Mutating an antibody Fv against a Streptomyces STAS domain protein

The target is a STAS domain-containing protein from Streptomyces: MAIRSTPSESPALLLLALDGELDVLNVGKLSDTVVDALEAGRRHLLVDLTGVTWCDVGSLYTLLGMRHAAIHAGGSLSLTAASDCVHEALDRVRLRGLLPFVERRGRPGDAR

The starting binder, with heavy (HC) and light (LC) chains each numbered sequentially: VH: EVQLQESGPSLVKPSQTLSLTCSVTGVSILLYFLNWIRKFPGNKFEYMGYIVFKIRIVYNPSLKSRISFTRDTSKNQFYLKLNSVTTEDTATYYCAILNGFIWGAGTTVTVSS VL: DVVMTQSPVSLPVSLGDQASISCRSSQSLLRSNGNNYLHWFLQKPGQSPKLLIYKASNRVSGVPDRFSGSGSGTDFTFKISRVEAEDLGVYFCFQLLDSWLTFGGGTKLEIK

A model of the two together, with the target as the first chain:
């Protein structure tokens, strides 16, 4: 799993894009990135999962824990978009209401 | 550096409750997939289940009537209770965070009269 | 549950010999992304488990190149090209599809 971080024009906002597998063996790399961002004052995190080729249930619950940490720090964590395998996993375990998607321009399919 | 340490009794009598603590340093347990695993004599591992965030706990179905997991994020600890133990529960118990494949050193629990 | 069957149970070797360990799963561990979600670890007496090989054939950083893994689907093999004294211990295959761990029965590598 590879993580690309892109600072935005807002100093408190960070965009994270994941490529590859998201599983319990590698999700901690994302957790470390989130902790580092929160400690650096990037309190609002947007996570792009369109490049995720496979994910498991445990890694999605770990994302929910990261969102809790961001909210506790006075910020937020939201998804911008996700691949089909992520959408299927979110629906299977009923996490869609707890891991909110934000709007991205021109991407109505990710809002479903 | 992430470290896990199991603590609890080394000897428990049959029918009693086994209680174990996993103490975690180096990361917040809120961000991780928290696991309990045991190894029986003869090198047989059994996955006991996991905790992710405070609302998702999954137990091994063979243990579900006797087992409970809890955690305390302020102490950065998570816990195992196993009720009504028998000699078949004699094992080395491990806590684990699977990122980087990080296990505690294990604690051996003997169930004996 | 995915049942993992490992053989042999005990593998006596002389130092410098090749060692070969087999692992079979009751279900295919091959996913649509082309990866096999079968992993190998070593436990030496009195020590924590140490991951050696992930996703069938990838060595963890720092693991010597005499260790290798191969196979696909339901049949997997772990090999040590030249056994050294430090390699003695019990080797396990395991899988964690759907965030649920199941383990092989172990193979004890020991000196003749």

Everything said here about structures and binding comes from computational prediction, not measurement.

1. HC Tyr32 hydrogen-bonds to target Asp32, HC Phe101 grazes target Leu25, and LC Tyr37 rests on target Trp54. How is the favourability of binding affected by mutating HC tyrosine 32 to leucine, HC phenylalanine 101 to tyrosine and LC tyrosine 37 to arginine? Prediction: it goes down. No reliable pose emerges, so contacts cannot explain why.

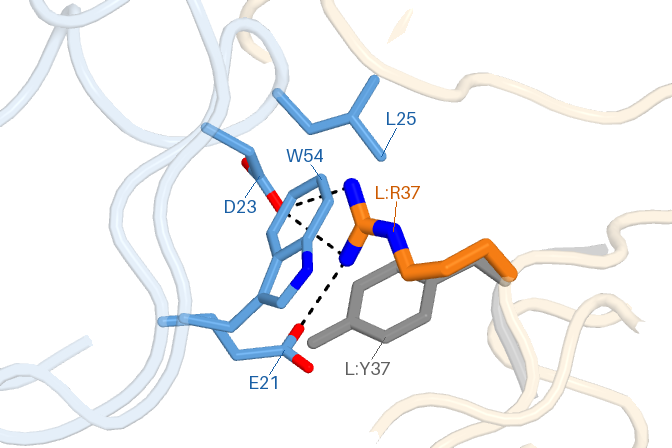
LC tyrosine 37 to arginine near target Glu21, Asp23 and Trp54, with the old side chain gray, the new orange and target residues blue. Here and below, any dashes link polar atoms that lie close in one sampled model; a bond that most other predictions lack is treated as absent in the text.

2. HC Leu31 touches target Ser31 and Met66, HC Asn99 target Gly28, and LC Leu96 target Val24 and Leu25. Does mutating HC leucine 31 to asparagine, HC asparagine 99 to proline and LC leucine 96 to isoleucine weaken binding? Prediction: yes, it does. The pose is uncertain, though proline might distort its loop.

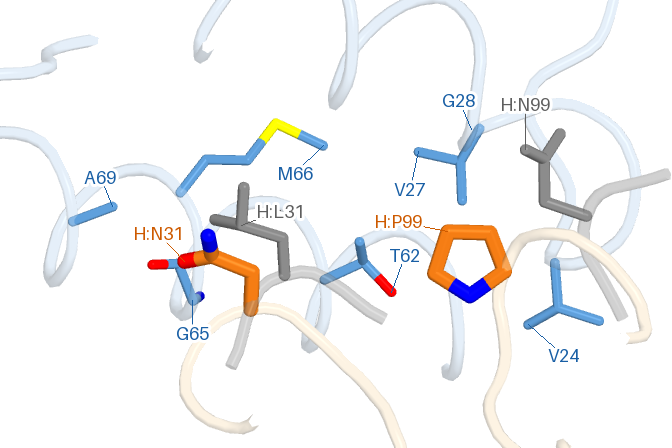
HC asparagine 99 to proline and leucine 31 to asparagine, near target Gly28 and Met66.

3. Now mutate LC tyrosine 37 to arginine, LC tyrosine 54 to isoleucine and LC leucine 96 to glycine. The old residues touch, respectively, target Trp54, nothing consistently, and target Val24 and Leu25. Is a colleague right to expect poorer binding? Prediction: no, it is much stronger, and this becomes the parent. Arg37 keeps the Trp54 contact and forms salt bridges with target Glu21 and Asp23; Ile54 contacts nothing steadily, and Gly96 brushes target Asp56. Charge pairing plausibly helps, but the same arginine lost with different partners in step 1.

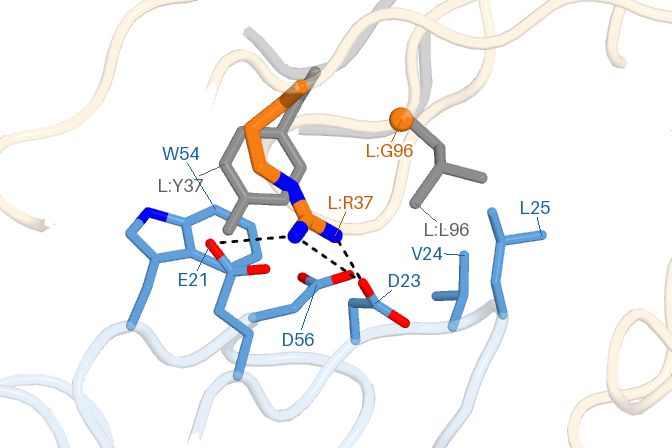
LC tyrosine 37 to arginine and leucine 96 to glycine, near target Glu21, Asp23, Leu25 and Trp54.

4. HC Tyr32 bonds to target Asp32, HC Arg56 lies against target Tyr61, and LC Ser99 hydrogen-bonds to target Asp56 and Gly58. Which way does affinity shift on mutating HC tyrosine 32 to asparagine, HC arginine 56 to aspartate and LC serine 99 to tyrosine? Prediction: sharply downward. No dependable pose results; tyrosine may be too bulky for serine's place.

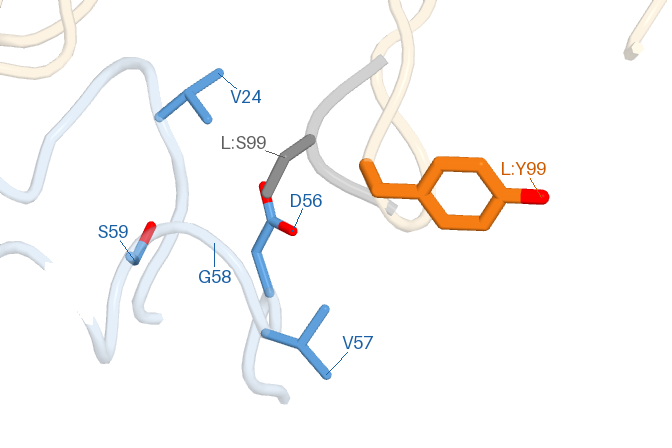
LC serine 99 to tyrosine, overlaid on the parent's pose near target Asp56 and Gly58.

5. LC Asn33 hydrogen-bonds to target Glu21 and Thr53, LC His39 touches target Leu25, and LC Lys55 pairs with Glu21. Does the binder become less sticky on mutating LC asparagine 33 to isoleucine, histidine 39 to phenylalanine and lysine 55 to asparagine? Prediction: yes, far less. The pose is unresolved, but removing two partners of Glu21 is a plausible cause.

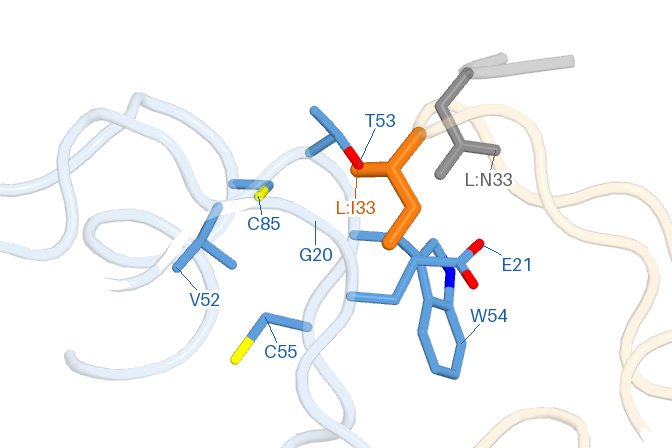
LC asparagine 33 to isoleucine, overlaid on the parent's pose near target Glu21 and Thr53.

6. HC Leu31 meets target Ser31 and Gly65, HC Phe33 target Val24 and Gly58, and LC Asn33 target Glu21 and Thr53. Does mutating HC leucine 31 to tyrosine, HC phenylalanine 33 to tyrosine and LC asparagine 33 to isoleucine cost anything? Prediction: yes, much binding is lost. With no trustworthy pose, we can only suspect crowding or lost hydrogen bonds.

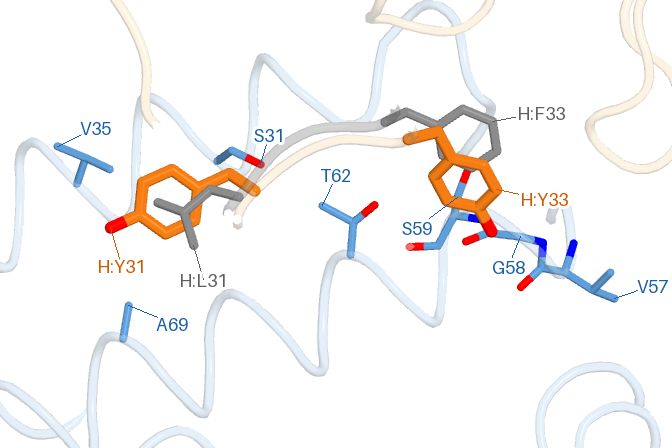
HC leucine 31 and phenylalanine 33, each to tyrosine, overlaid on the parent's pose near target Ser31 and Gly58.

7. HC Tyr32 bonds to target Asp32, HC Lys54 skims target His68, and HC Arg56 contacts target Tyr61. How does the favourability of binding respond to mutating HC tyrosine 32 to arginine, lysine 54 to threonine and arginine 56 to histidine? Prediction: it rises greatly, giving a new parent. Arg32 forms a salt bridge with Asp32 and bonds to the target Gly28 backbone. Thr54 has no lasting contact, and His56 stays on Tyr61. The salt bridge is a likely contributor, though not tested alone.

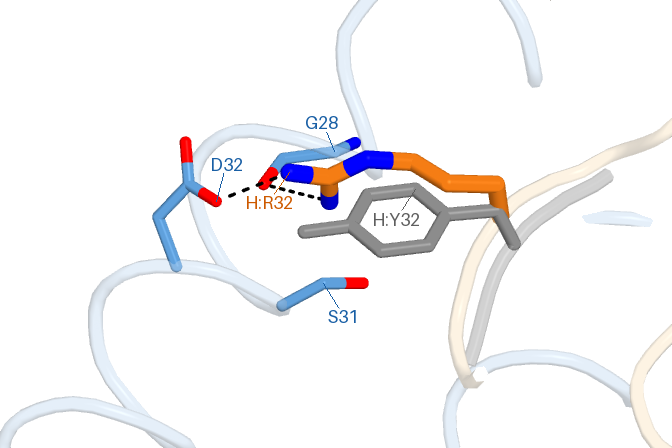
HC tyrosine 32 to arginine beside target Gly28, Ser31 and Asp32.

8. HC Phe33 covers target Val24 and Gly58. Does mutating HC phenylalanine 33 to aspartate weaken binding? Prediction: yes. Aspartate loses both contacts and only grazes target Val27. A short, charged side chain probably cannot replace a ring on this nonpolar surface.

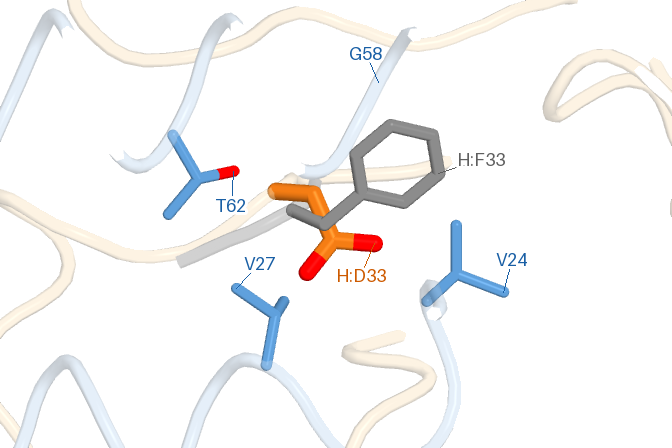
HC phenylalanine 33 to aspartate near target Val24, Val27 and Gly58.

9. LC His39 leans on target Leu25. Is our colleague right that mutating LC histidine 39 to tyrosine gives poorer binding? Prediction: no, binding is comparable, and the parent stays. Tyrosine keeps the contact, and HC Phe101 also settles against Leu25. Either ring apparently serves.

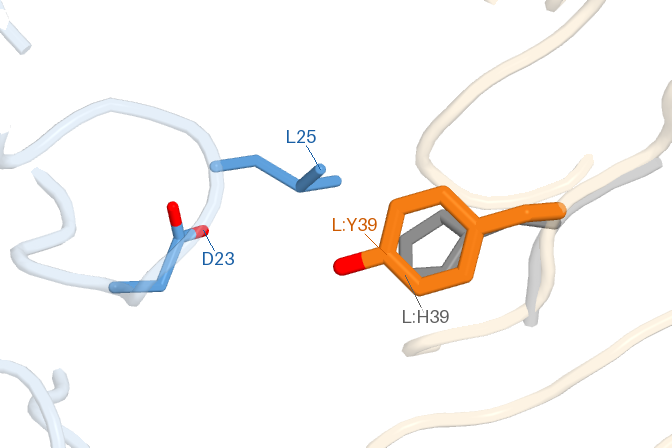
LC histidine 39 to tyrosine near target Asp23 and Leu25.

10. HC Leu31 bonds through its backbone to target Ser31 and touches Gly65, Met66 and Ala69. HC Phe101 grazes target Leu25, and LC Arg37 pairs with target Glu21 and Asp23. Where does affinity go on mutating HC leucine 31 to tyrosine, HC phenylalanine 101 to isoleucine and LC arginine 37 to phenylalanine? Prediction: steeply downward. Tyr31 loses Ser31 and Met66, while Ile101 packs against Leu25. Phe37 keeps its neighbours but cannot form salt bridges, probably a serious loss.

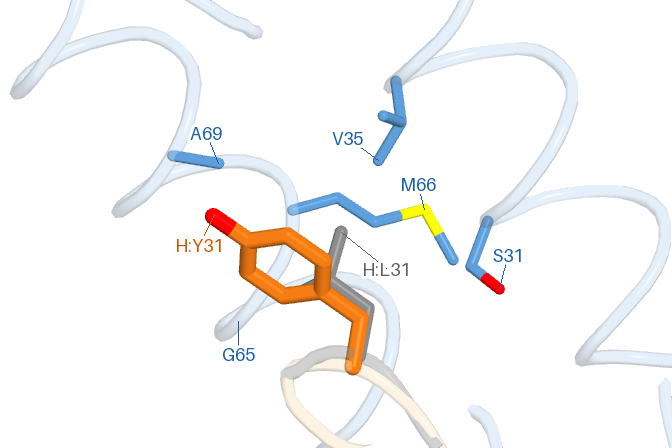
HC leucine 31 to tyrosine near target Ser31, Met66 and Ala69.

11. HC Arg32 pairs with target Asp32, HC Tyr50 brushes target Val57 and Gly58, and LC Leu97 touches target Trp54. Is the binder less sticky after mutating HC arginine 32 to leucine, HC tyrosine 50 to phenylalanine and LC leucine 97 to aspartate? Prediction: yes, much less. Leu32 hardly reaches the target, Phe50 loses touch, and Asp97 remains on Trp54. The missing salt bridge likely matters.

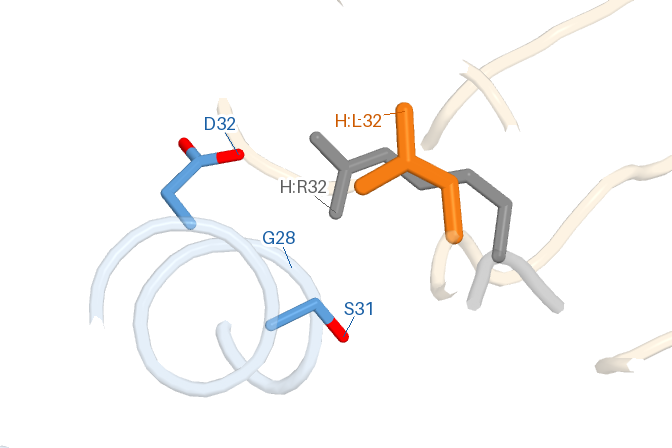
HC arginine 32 to leucine beside target Gly28, Ser31 and Asp32.

12. HC Phe33 and HC Leu98 share target Val24, and LC Asp98 pairs with target Arg92. Is there a cost to mutating HC phenylalanine 33 to methionine, HC leucine 98 to valine and LC aspartate 98 to serine? Prediction: yes, binding is lost. Met33 keeps Val24 but loses target Gly58, Val98 makes only glancing contact, and Ser98 gives up the salt bridge. Each loss may contribute.

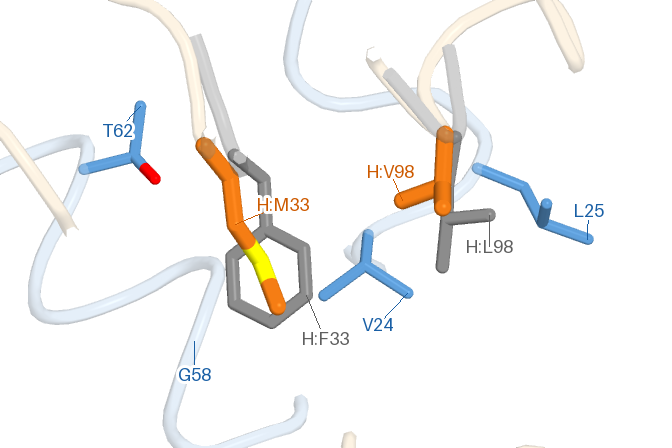
HC phenylalanine 33 to methionine and leucine 98 to valine, near target Val24 and Gly58.

13. HC Val52 touches target Tyr61 and Thr62, HC Asn99 meets target Gly28, and LC Gly96 skims target Trp54 and Asp56. How is binding affected by mutating HC valine 52 to methionine, HC asparagine 99 to tyrosine and LC glycine 96 to lysine? Prediction: it becomes far less favourable. Tyr99 gains contacts and Lys96 pairs with target Asp23, but Met52 loses Tyr61, HC Leu98 loses target Val24 and LC Leu97 loses Trp54. Added bulk may displace neighbours.

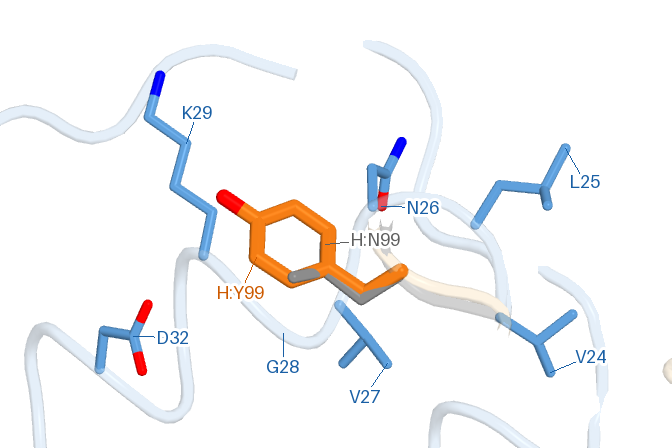
HC asparagine 99 to tyrosine near target Leu25, Asn26, Gly28 and Lys29.

14. HC Arg32 pairs with target Asp32, HC Val52 contacts target Tyr61 and Thr62, and HC Leu98 contacts target Val24. Does mutating HC arginine 32 to asparagine, valine 52 to serine and leucine 98 to tryptophan weaken binding? Prediction: yes, greatly. Asn32 disengages and Ser52 only brushes Tyr61. These losses seem to outweigh the contact Trp98 gains with target Leu25.

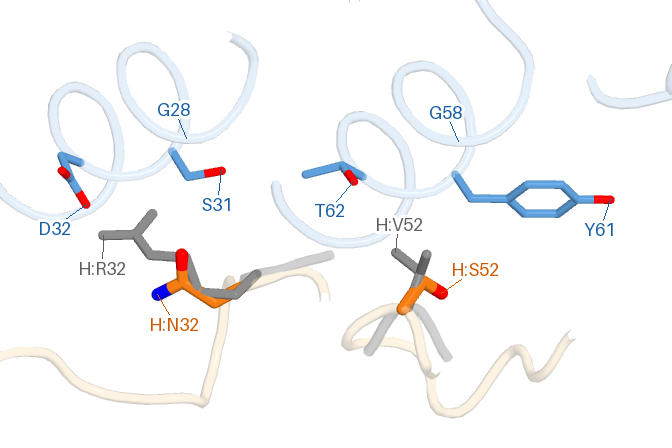
HC valine 52 to serine and arginine 32 to asparagine, near target Asp32, Tyr61 and Thr62.

15. HC Phe53 lies on target Gly65 and His68, HC Leu98 on target Val24, and LC Arg37 by target Glu21 and Asp23. Our colleague expects poorer binding from mutating HC phenylalanine 53 to glutamine, HC leucine 98 to lysine and LC arginine 37 to asparagine. Do you agree? Prediction: the colleague is right, by a wide margin. Gln53 bonds to the Gly65 backbone but loses His68, Lys98 scarcely touches, and Asn37 disengages. Losing both salt bridges probably hurts.

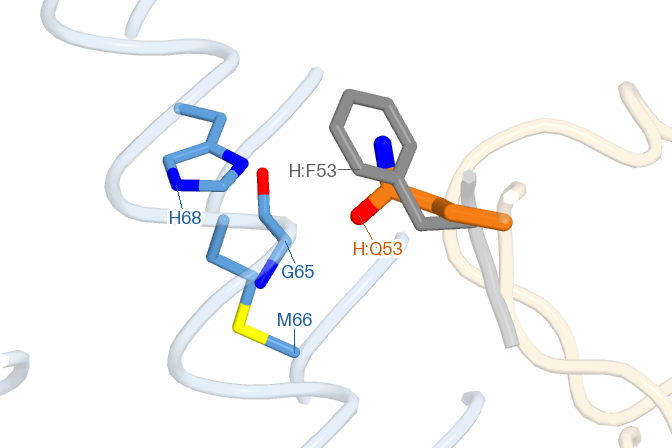
HC phenylalanine 53 to glutamine near target Gly65 and His68.

16. HC Leu31 bonds to target Ser31, HC Tyr50 brushes target Val57 and Gly58, and LC Arg37 pairs with target Glu21 and Asp23. Which way does affinity move on mutating HC leucine 31 to phenylalanine, HC tyrosine 50 to asparagine and LC arginine 37 to lysine? Prediction: downward. Phe31 gains target Val35 but loses the Ser31 bond, and Asn50 loses contact. Lys37 preserves both salt bridges, perhaps why the drop is milder than in steps 10 and 15.

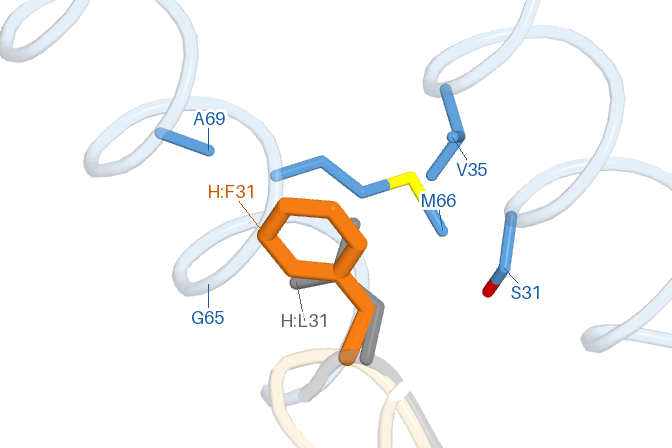
HC leucine 31 to phenylalanine near target Ser31, Val35 and Met66.

17. HC Asn99 rests against target Gly28. Does mutating HC asparagine 99 to serine make the binder less sticky? Prediction: no, it becomes stickier and is the new parent. Ser99 hydrogen-bonds to the backbone of target Val24, Leu25 and Gly28, using its own backbone for Val24. Its small size probably lets the loop approach closely.

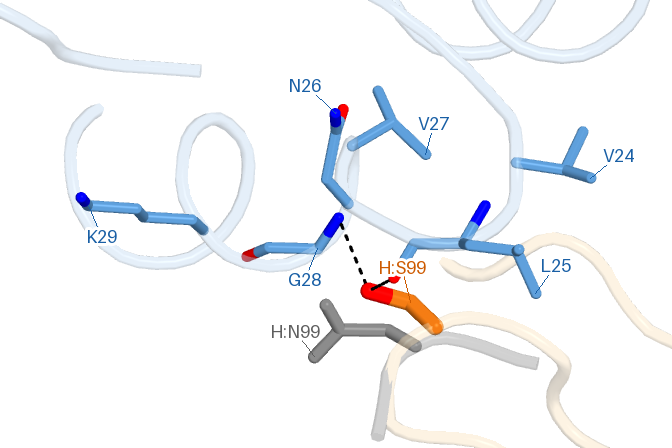
HC asparagine 99 to serine beside target Val24, Leu25 and Gly28.

18. LC Ser99 hydrogen-bonds to the target Gly58 backbone. Does mutating LC serine 99 to isoleucine cost anything? Prediction: yes, binding is lost. Ile99 finds no steady contact, HC Leu98 leaves target Val24 and LC Leu97 leaves target Trp54. The serine hydroxyl probably helps hold this region in place.

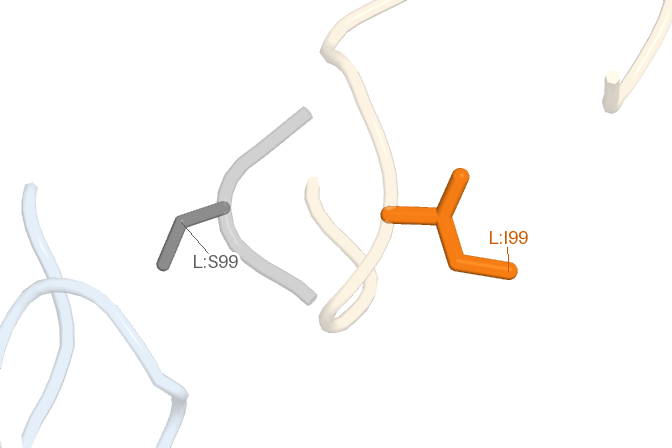
LC serine 99 to isoleucine, with the parent overlaid on the new pose and no target residue close enough to draw.

The best design comes from step 17 and carries the mutations of steps 3, 7 and 17. It is predicted to bind far better than the start, with a confidently modelled interface: VH: EVQLQESGPSLVKPSQTLSLTCSVTGVSILLRFLNWIRKFPGNKFEYMGYIVFTIHIVYNPSLKSRISFTRDTSKNQFYLKLNSVTTEDTATYYCAILSGFIWGAGTTVTVSS VL: DVVMTQSPVSLPVSLGDQASISCRSSQSLLRSNGNNRLHWFLQKPGQSPKLLIIKASNRVSGVPDRFSGSGSGTDFTFKISRVEAEDLGVYFCFQGLDSWLTFGGGTKLEIK

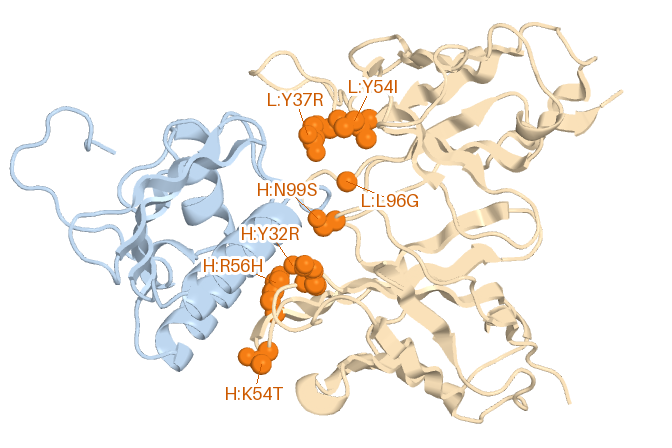
The final complex, with target pale blue, binder pale orange and mutated side chains as orange spheres.

What does this target want? The predictions favour positive charge facing its acids: LC Arg37 at Glu21 and Asp23, LC Lys55 at Glu21, and HC Arg32 at Asp32. LC Asn33 and Asn35 add hydrogen bonds to Glu21, while LC Asp98 pairs with target Arg92.

They favour nonpolar packing from HC Phe33 and Leu98 on target Val24, and from HC Leu31, Val52 and Phe53 along the target helix from Tyr61 to Ala69. At position 99 of both chains, they favour a small serine that bonds to the target backbone. LC position 39 accepts histidine or tyrosine.

They argue against aspartate at HC 33 and isoleucine at LC 99, each tested alone. Less certainly, since these mutations came in groups, they discourage neutral residues at HC 32 or LC 37, aromatics at HC 31, and bulk at HC 99.